# Maturing an antibody against a YlxR domain-containing protein, one computed mutant at a time

A glutamate on an exposed strand, with a lysine two positions further along, gives this site its character: an acidic spot beside a basic one. Next to the strand lies a helix carrying two adjacent lysines, with a leucine close by for greasy contact. The target is a YlxR domain-containing protein from Clostridia, and the binder is an antibody Fv. No laboratory measurements were made: the structures and the outcomes are all computed predictions.

Target sequence: MSQKKSSDNFKKPMRRCIGCMESKPKDELVRIAYYEGDLTVDASGRAKGRGVYLCRNAECMELAQKKNALQRNFKTNFDKETINRIFEELRHVE

Starting antibody, heavy then light chain: VH: QVQLQESGPGLVKPSETLSLTCTVSGYSISDDHLYGWIRQPPGKGLEWIGSIIYREFTKYNPSLKTRVTISVDTSKNQFSLKLSSVTAADTAVYYCARNGEIYSVDGEPSGNAFDIWGQGTMVTVSS VL: QSALTQPPSASGSPGQSVTISCTGTSSDVGDSYVISWYQQHPGKAPKLMIYEVSKRPSGVPDRFSGSKSGNTASLTVSGLQAEDEADYYCSSRASFLRRVFGGGTKLTVL

Folding the sequences together gives this model.
């Protein structure tokens, strides 16, 4: 029996990306939190509020922005400037 | 109960365009699922042709991508495959499939595999 | 041609266990959490048996299990039954929206 377990029996917390809808390990995604009217790009995972998750890659960010993934998932009409700012912040974190 | 059904001509002449449609029933072809086309030549393995999400985000198998177009018509609850300039090598069973809501005994849904497939349609490329 | 290599055939007697391998690169298999397995009976569409390396969809018997070690993913079918005779394909996500399939393994129940 091998003493070292690579990824063969490892169970990672999985979250669905709101852009591409694929499930990925939580640590490969960026959390975006919504609390008391504020959207936050949550690098630490400690921000208050409900969280959604998004792939770090540019193609998935473009998809999420075009399909209004944040508005749909939080069921809230965010203004265009807020959405553009959040996605601009997400792209620079890469 | 979600179902996918392929339709289109079973015989296509060489150099022409193969055109297939997948009709989705029991579910709206919303912008949240990945849809794909996969083919299987007689006696051979499965080959991914391409995928589409949210009407316009497509990726195609590099070996086919200059000849492939996948599109969505939400008003008809359908997505389609066009493969141009066909040859006998394009003879295969063609499947449409959905990547999406997979439920396990743990109850958490997953979108990491093709969970629903059409029955497949045979397309023969012949003079 | 296929980025994922499977043996072309496998066999076992009723009640035994058979393991089918799927070998690829570190990006396609070793580091991938998106490995799935499909069963295909002749003339039928593929059916999803395993996703995310080792998870079973509802309705798939627990005698089907999946695992991964290094660059090799494995499907194990225990308690073989005649109905398990089919072709089996592994699949991996290659990149954003892309998929690849293995070449397939014909499982014969002796």
């Amino acid at each position: 029996m091998s003493q070292k377990k690579s990824s063969d029996n490892f169970k990672k917390p999985m979250r669905r990306c709101i852009g591409c809808m694929e499930s990925k390990p939580k640590d490969e995604l960026v959390r975006i939190a919504y609390y008391e009217g504020d959207l936050t790009v949550d690098a630490s995972g400690r921000a208050k509020g409900r969280g959604v998750y998004l792939c770090r890659n540019a193609e998935c960010m473009e998809l999420a922005q075009k399909k209004n993934a944040l508005q749909r998932n939080f069921k809230t009409n965010f203004d265009k400037e807020t959405i553009n700012r959040i996605f601009e912040e997400l792209r620079h974190v890469e | 109960q979600v179902q996918l059904q392929e339709s289109g001509p079973g015989l296509v002449k060489p150099s022409e365009t193969l055109s297939l449609t997948c009709t989705v029933s029991g579910y709206s072809i919303s912008d949240d699922h990945l849809y794909g086309w996969i083919r299987q030549p007689p006696g051979k393995g499965l080959e991914w042709i391409g995928s589409i999400i949210y009407r316009e985000f497509t990726k195609y198998n590099p070996s086919l991508k200059t000849r492939v177009t996948i599109s969505v018509d939400t008003s008809k609850n359908q997505f389609s495959l066009k493969l141009s300039s066909v040859t006998a090598a394009d003879t295969a069973v063609y499947y449409c499939a959905r990547n999406g809501e997979i439920y396990s005994v743990d109850g958490e849904p997953s979108g990491n595999a093709f969970d629903i497939w059409g029955q497949g349609t045979m397309v023969t490329v012949s003079s | 041609q296929s980025a994922l290599t499977q043996p072309p055939s496998a066999s076992g007697s009723p009640g035994q266990s058979v393991t089918i391998s799927c070998t690829g690169t570190s990006s396609d298999v070793g580091d991938s959490y998106v490995i799935s397995w499909y069963q295909q009976h002749p003339g039928k569409a593929p059916k999803l048996m395993i996703y995310e390396v080792s998870k079973r969809p509802s309705g798939v018997p627990d005698r089907f299990s999946g695992s991964k070690s290094g660059n090799t993913a494995s499907l194990t079918v225990s308690g073989l039954q005649a109905e398990d005779e089919a072709d089996y394909y592994c699949s991996s996500r290659a990149s954003f929206l892309r998929r690849v399939f293995g070449g397939g393994t014909k499982l014969t129940v002796l």

Antibody residues carry the prefix H: or L: and are numbered sequentially along each chain; residues without a prefix belong to the target. In the starting model, the heavy chain covered the helix around Leu63, Lys66 and Lys67, while the light chain held the strand around Glu22. Each mutant below was built from the best design so far and replaced it only if superior by the score.

## 1. H:Gly111Asn and L:Arg93Asn

H:Gly111, in CDR-H3, made only slight contact with Met21. L:Arg93, in CDR-L3, lay against Glu22 and formed a salt bridge with it, although its positive charge was also near Lys24. Both became asparagine.

The mutant was far inferior by the score, so the starting antibody remained the best design so far. The model found no reliable placement for it. Asparagine is neutral and cannot replace arginine's salt bridge, which may have contributed, but the two mutations were not separated.

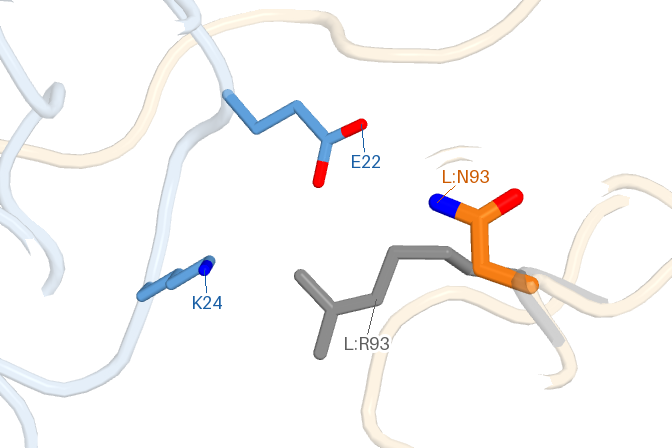
L:Arg93Asn near target residues Glu22 and Lys24, with the old side chain in gray, the new one in orange and the target in blue. Here and below, any dashes link polar atoms that lie close in one sampled model; the discussion ignores those that don't recur across predictions.

## 2. H:Ile53Met and H:Lys59His

Both positions are in CDR-H2. H:Ile53 rested on Leu63, and H:Lys59 formed a salt bridge with Glu59.

This mutant was inferior by the score and was set aside. The antibody shifted: H:Met53 moved to Met21, and H:His59 had only a faint contact with Lys67. H:Asp32 lost its salt bridges to Lys67 and Arg72, while H:Glu56 gained one to Arg72. Histidine is usually a weaker positive partner than lysine, a plausible part of the loss.

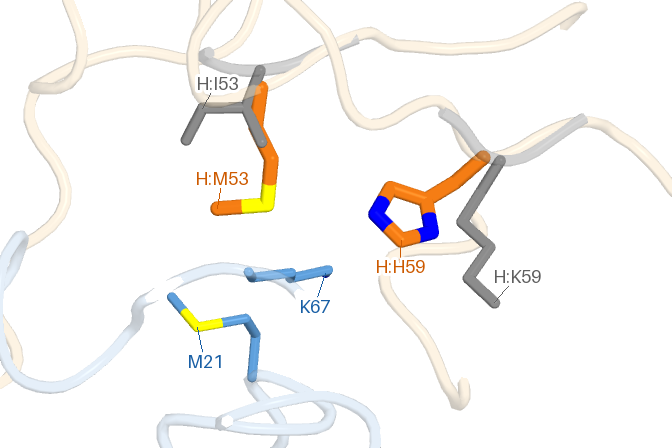
H:Ile53Met and H:Lys59His, shown with target residues Met21 and Lys67.

## 3. H:Asp31Pro

H:Asp31, in CDR-H1, only grazed Lys67 and Arg72. Here it became proline, with nothing else altered.

The mutant was superior by the score, and H:Pro31 was carried forward. The proline lay against both Lys67 and Arg72, and its backbone hydrogen-bonded to Lys67. The fuller contact probably explains the gain, even though an acid might have seemed the natural choice beside two basic residues.

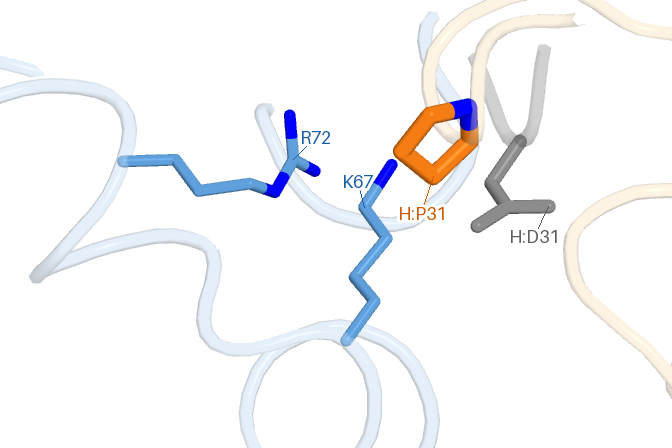
H:Asp31Pro beside target residues Lys67 and Arg72.

## 4. H:Pro31Asp and H:Asn112Ser

This mutant restored aspartate at H:31 and shortened H:Asn112, a CDR-H3 residue. In the best design so far, H:Pro31 held Lys67 and Arg72 as just described, and H:Asn112 rested on Glu22.

The result was far inferior by the score, and both mutations were dropped. H:Asp31 kept only a slight contact with Arg72, and H:Ser112 a slight one with Ser23. Serine's smaller side chain offers less surface, so contact was probably lost at both positions, in unknown proportion.

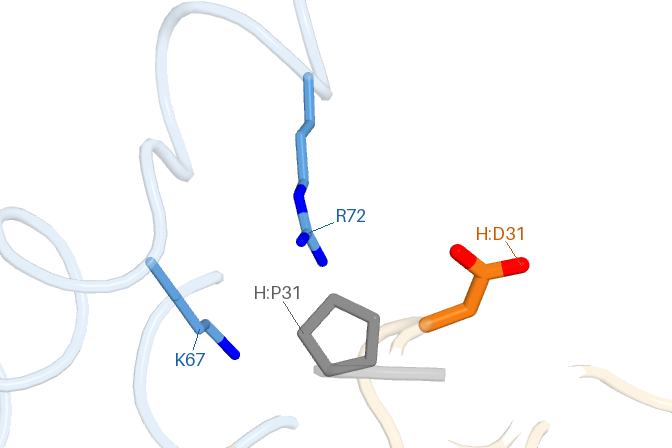
H:Pro31Asp beside target residues Lys67 and Arg72.

## 5. H:Tyr54Asp and H:Asn112Gln

H:Tyr54, in CDR-H2, spread over Leu63, Lys66 and Lys67, and its side chain hydrogen-bonded to the backbone of Lys66. H:Asn112 again lay against Glu22.

The mutant was far inferior by the score, leaving the best design so far in place. No dependable pose emerged. Aspartate has a charge that could suit the lysines, but it lacks tyrosine's broad ring, a likely cost here. The share due to glutamine is unknown.

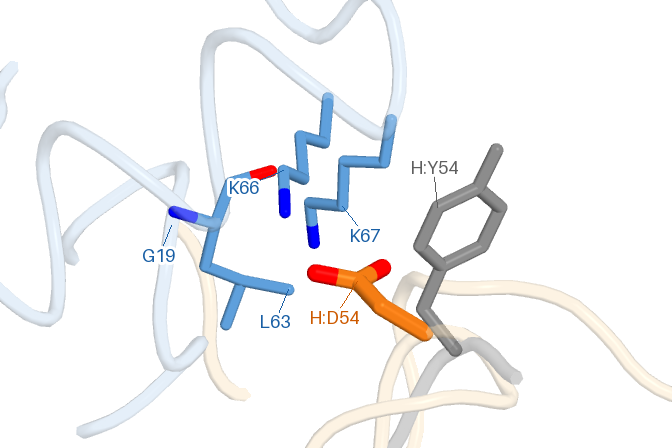
H:Tyr54Asp among target residues Leu63, Lys66 and Lys67.

## 6. L:Tyr33Trp and L:Arg93Glu

L:Tyr33, in CDR-L1, sat on Met14 and Pro25. L:Arg93 still paired with Glu22. The mutations enlarged the first side chain and reversed the charge of the second.

By the score this mutant was far inferior, and neither mutation was kept. The model could not place the antibody with confidence. A glutamate facing Glu22 would be expected to repel it, although the bulkier tryptophan may also have mattered.

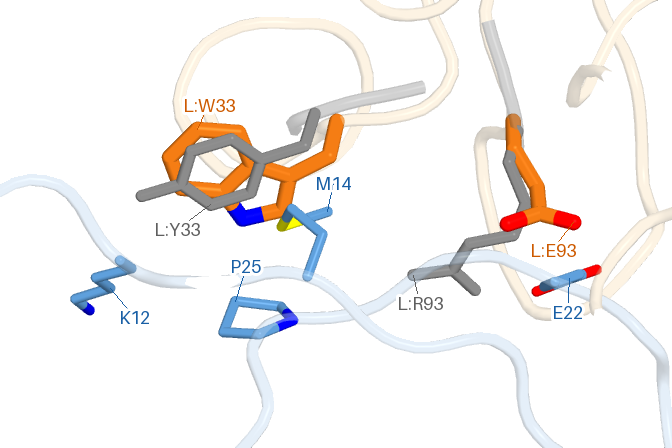
L:Tyr33Trp and L:Arg93Glu, with target residues Met14, Glu22 and Pro25.

## 7. H:Ile53Tyr and H:Phe57Tyr

Two CDR-H2 residues became tyrosine. H:Ile53 touched Leu63, and H:Phe57 covered Glu62, Leu63 and Lys66.

The pair proved far inferior by the score, so the isoleucine and phenylalanine stayed. Neither tyrosine had a trustworthy position in the model. Both mutations put a polar hydroxyl near Leu63, which may be unfavorable, but which one did more harm cannot be told.

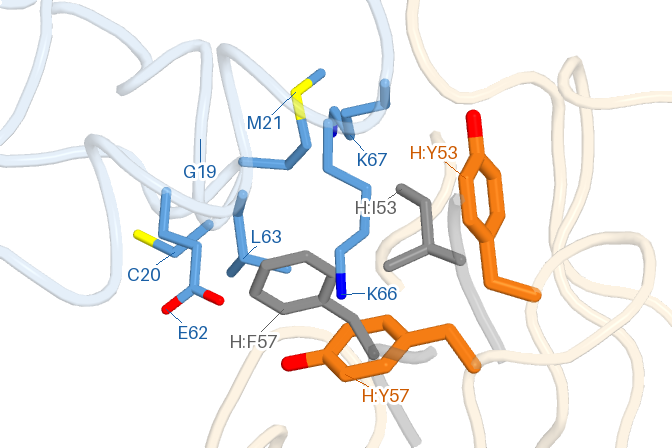
H:Ile53Tyr and H:Phe57Tyr around target residues Leu63, Lys66 and Lys67.

## 8. H:Arg55Val

H:Arg55 lies in CDR-H2 between two contact residues, yet had no steady contact of its own. This single mutation exchanged its long, charged side chain for a small greasy one.

The mutant was level with the best design so far by the score, and the arginine was retained. Valine made no steady contact either, which fits the lack of change.

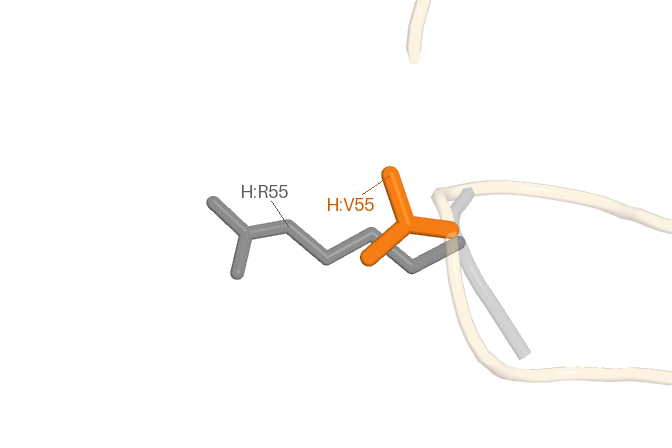
H:Arg55Val, with no target residue close enough to be drawn.

## 9. H:Asp32Gly and L:Val34Gln

H:Asp32, in CDR-H1, touched Met21 and formed salt bridges with Lys67 and Arg72. L:Val34, in CDR-L1, brushed Ser23.

Far inferior by the score, this mutant was discarded. Its pose was unreliable. Glycine has no side chain with which to meet the two basic residues, a probable source of loss, though the glutamine came with it.

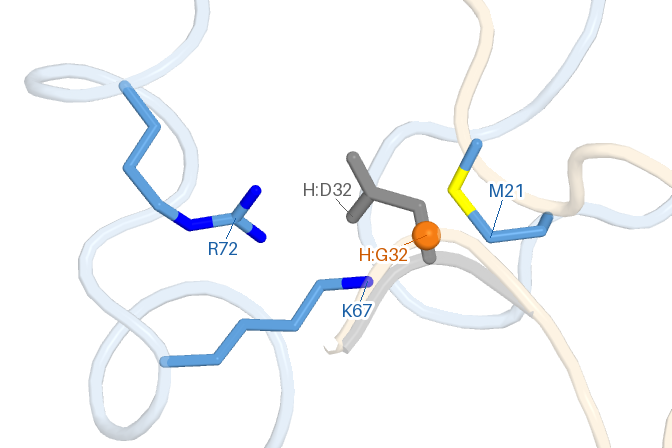
H:Asp32Gly near target residues Met21, Lys67 and Arg72.

## 10. H:Asp32Ile and H:Gly111Leu

The same aspartate, with the same contacts, now became isoleucine. H:Gly111, which lightly touched Arg16 and Ser23, became leucine.

This combination too was far inferior by the score, and the best design so far stood. Again the model gave no convincing placement. Isoleucine has bulk but no negative charge for Lys67 and Arg72, which may explain part of the fall; the added bulk at H:111 is another candidate.

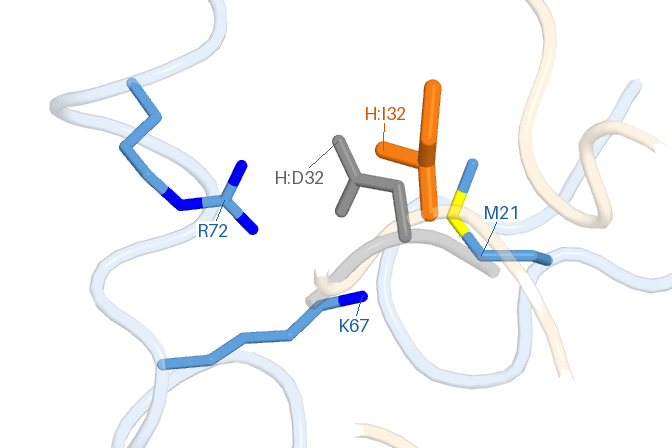
H:Asp32Ile near target residues Met21, Lys67 and Arg72.

## 11. H:Ile53Leu and L:Glu52Arg

H:Ile53 still rested on Leu63. L:Glu52, in CDR-L2, hydrogen-bonded to Ser23. The first mutation was a subtle change of shape, the second a reversal of charge.

The mutant was far inferior by the score and was not adopted. It had no confident placement. Leucine is as greasy as isoleucine and similar in size, so contacts alone do not explain the result; losing the glutamate may have contributed.

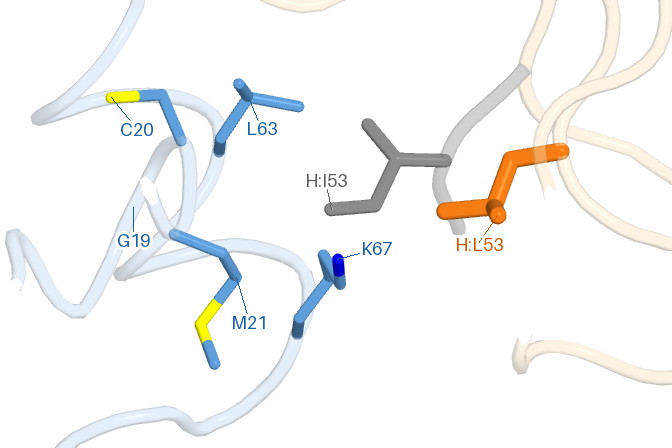
H:Ile53Leu with target residues Met21, Leu63 and Lys67.

## 12. L:Val34Ser

L:Val34 returned, this time mutated alone. Its only contact was a slight one with Ser23.

Even so, the mutant was far inferior by the score, and valine stayed. The model lost its confident pose. Serine is smaller and more polar, but so slight a contact does not account for so large a drop.

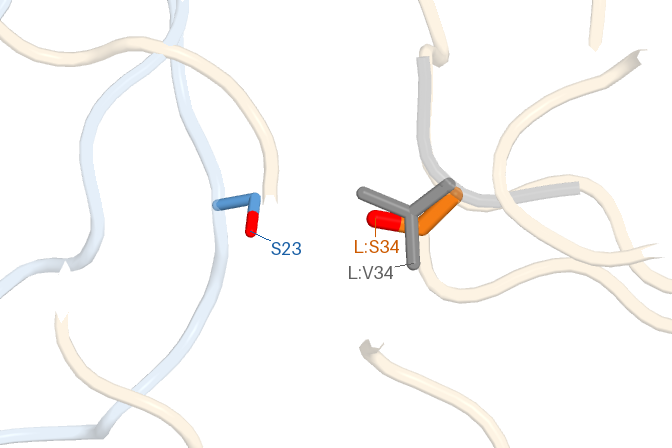
L:Val34Ser near target residue Ser23.

## 13. H:Glu101Pro and L:Arg93Lys

H:Glu101, in CDR-H3, had formed a salt bridge with Arg16 in the starting model but now only skimmed it. L:Arg93 kept its salt bridge with Glu22. The mutations were to proline and to lysine, another basic residue.

The mutant was superior by the score, and both mutations were carried forward. H:Pro101 settled against Met21, and H:Pro109 gained contact with Arg16. L:Lys93 repeated the arginine's contacts, including the salt bridge. The new greasy contact at Met21 may have helped, but the pair was not separated.

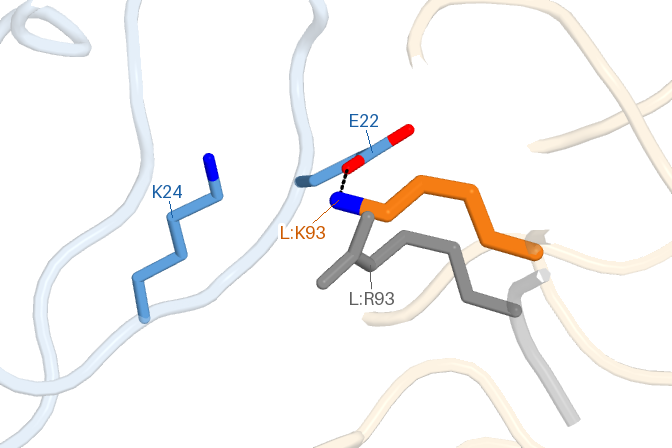
L:Arg93Lys with target residues Glu22 and Lys24.

## 14. H:Gly111Glu and H:Asn112Tyr

These neighbors sit in CDR-H3. H:Gly111 had no steady contact at this stage, while H:Asn112 lay against Glu22.

The mutant was far inferior by the score, so both original residues remained. H:Glu111 did hydrogen-bond to the backbone of Ser23, but H:Tyr112 made no steady contact. The new bond evidently did not compensate; tyrosine's size may have suited the spot poorly.

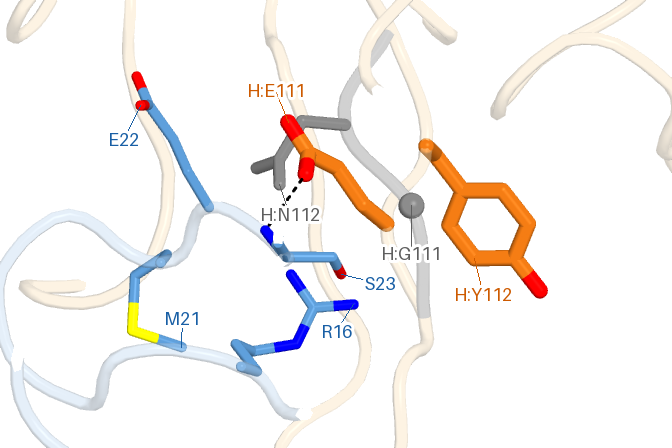
H:Gly111Glu and H:Asn112Tyr with target residues Met21, Glu22 and Ser23.

## 15. H:Ser30Asp and H:Asn112Thr

H:Ser30, in CDR-H1, had no steady contact. H:Asn112 still rested on Glu22.

This mutant was superior by the score, and both mutations joined the best design so far. H:Thr112 reached Met21 as well as Glu22, and the backbone of H:Ser110 hydrogen-bonded to Ser23. In exchange, H:Glu56 lost its salt bridge with Lys66 and H:Pro109 its contact with Arg16. H:Asp30 touched nothing steadily, so the threonine is the likelier contributor, though this was not isolated.

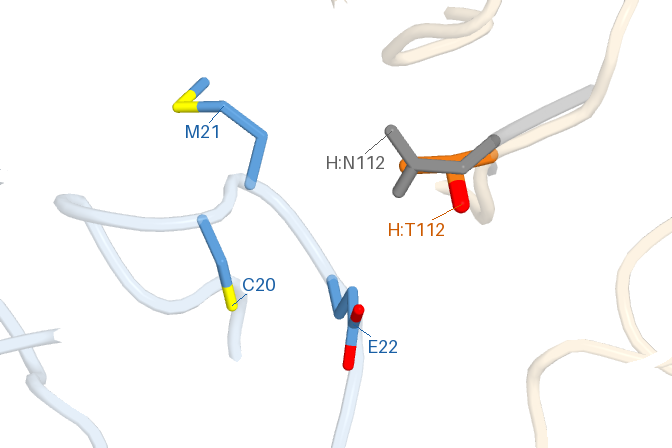
H:Asn112Thr with target residues Met21 and Glu22.

## 16. H:Arg55Val and H:Pro101Arg

H:Arg55 remained free of steady contact, and H:Pro101 lay against Met21.

The mutant was far inferior by the score and was rejected. The antibody shifted, and H:Arg101 ended up against Arg16, a clash of like charges that may have hurt. L:Val34 lost its contact with Glu22, while H:Glu56 regained its salt bridge with Lys66. H:Arg55Val had been neutral in an earlier background, which points toward H:Arg101 without proving it.

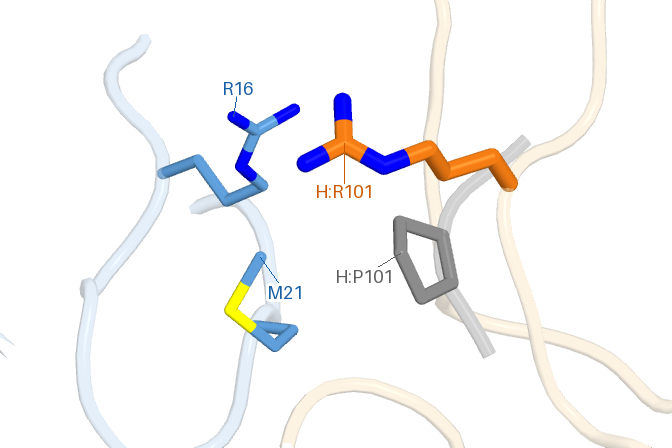
H:Pro101Arg with target residues Arg16 and Met21.

## 17. H:Pro101Arg and H:Ser110Asp

H:Pro101 again covered Met21, and the backbone of H:Ser110 hydrogen-bonded to Ser23.

The mutant was inferior by the score, and neither mutation was kept. H:Arg101 only grazed Met21, and H:Asp110 only grazed Arg16. H:Tyr54 gained contact with Leu63, and L:Glu52 a hydrogen bond to Ser23, but these apparently did not make up for the weakened CDR-H3 contacts.

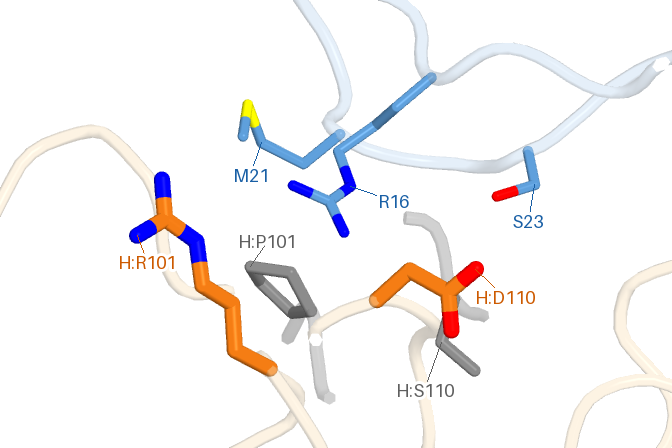
H:Pro101Arg and H:Ser110Asp with target residues Arg16, Met21 and Ser23.

## The final design

The overall best was the mutant from trial 15, predicted to be far superior to the starting antibody. It carried H:Ser30Asp, H:Asp31Pro, H:Glu101Pro, H:Asn112Thr and L:Arg93Lys.

Final antibody, heavy then light chain: VH: QVQLQESGPGLVKPSETLSLTCTVSGYSIDPDHLYGWIRQPPGKGLEWIGSIIYREFTKYNPSLKTRVTISVDTSKNQFSLKLSSVTAADTAVYYCARNGPIYSVDGEPSGTAFDIWGQGTMVTVSS VL: QSALTQPPSASGSPGQSVTISCTGTSSDVGDSYVISWYQQHPGKAPKLMIYEVSKRPSGVPDRFSGSKSGNTASLTVSGLQAEDEADYYCSSKASFLRRVFGGGTKLTVL

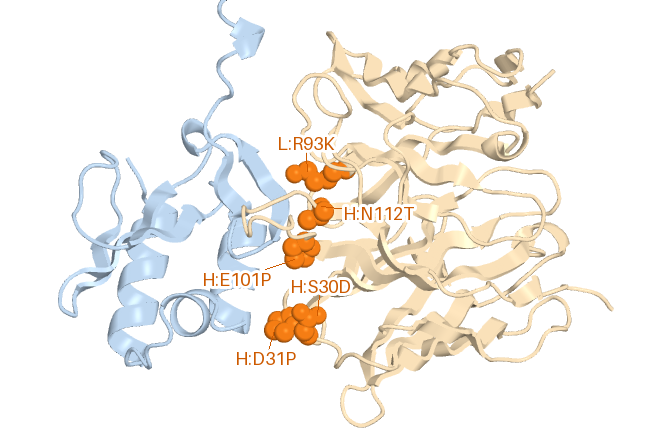
The whole final complex, with the target in pale blue, the antibody in pale orange and the side chains that differ from the start as orange spheres.

## What this target wants from a binder

On the helix side, the predictions favored an acid at H:32 for Lys67 and Arg72, proline at H:31 beside them, and greasy or aromatic residues at H:53, H:54 and H:57 around Leu63. The proline was tested alone; replacements at the other four positions failed only in pairs, so their individual importance is less certain. Lysine at H:59 suited Glu59, with the same caveat.

On the strand side, Glu22 favored a basic residue at L:93: arginine and lysine both served, while the mutants with asparagine or glutamate there fell far behind. L:Val34 is best left alone, since serine by itself was costly. L:Tyr33 also looks worth keeping, on thinner evidence.

In CDR-H3, the predictions favored proline at H:101 against Met21 and threonine at H:112. Arginine at H:101 did poorly twice, and serine, glutamine and tyrosine at H:112 did poorly once each, always with a companion mutation. Every replacement of H:Gly111 failed in the same paired way, so it is safest left as glycine. H:Arg55 touched nothing, and changing it alone made no difference, so it offers freedom but little predicted gain.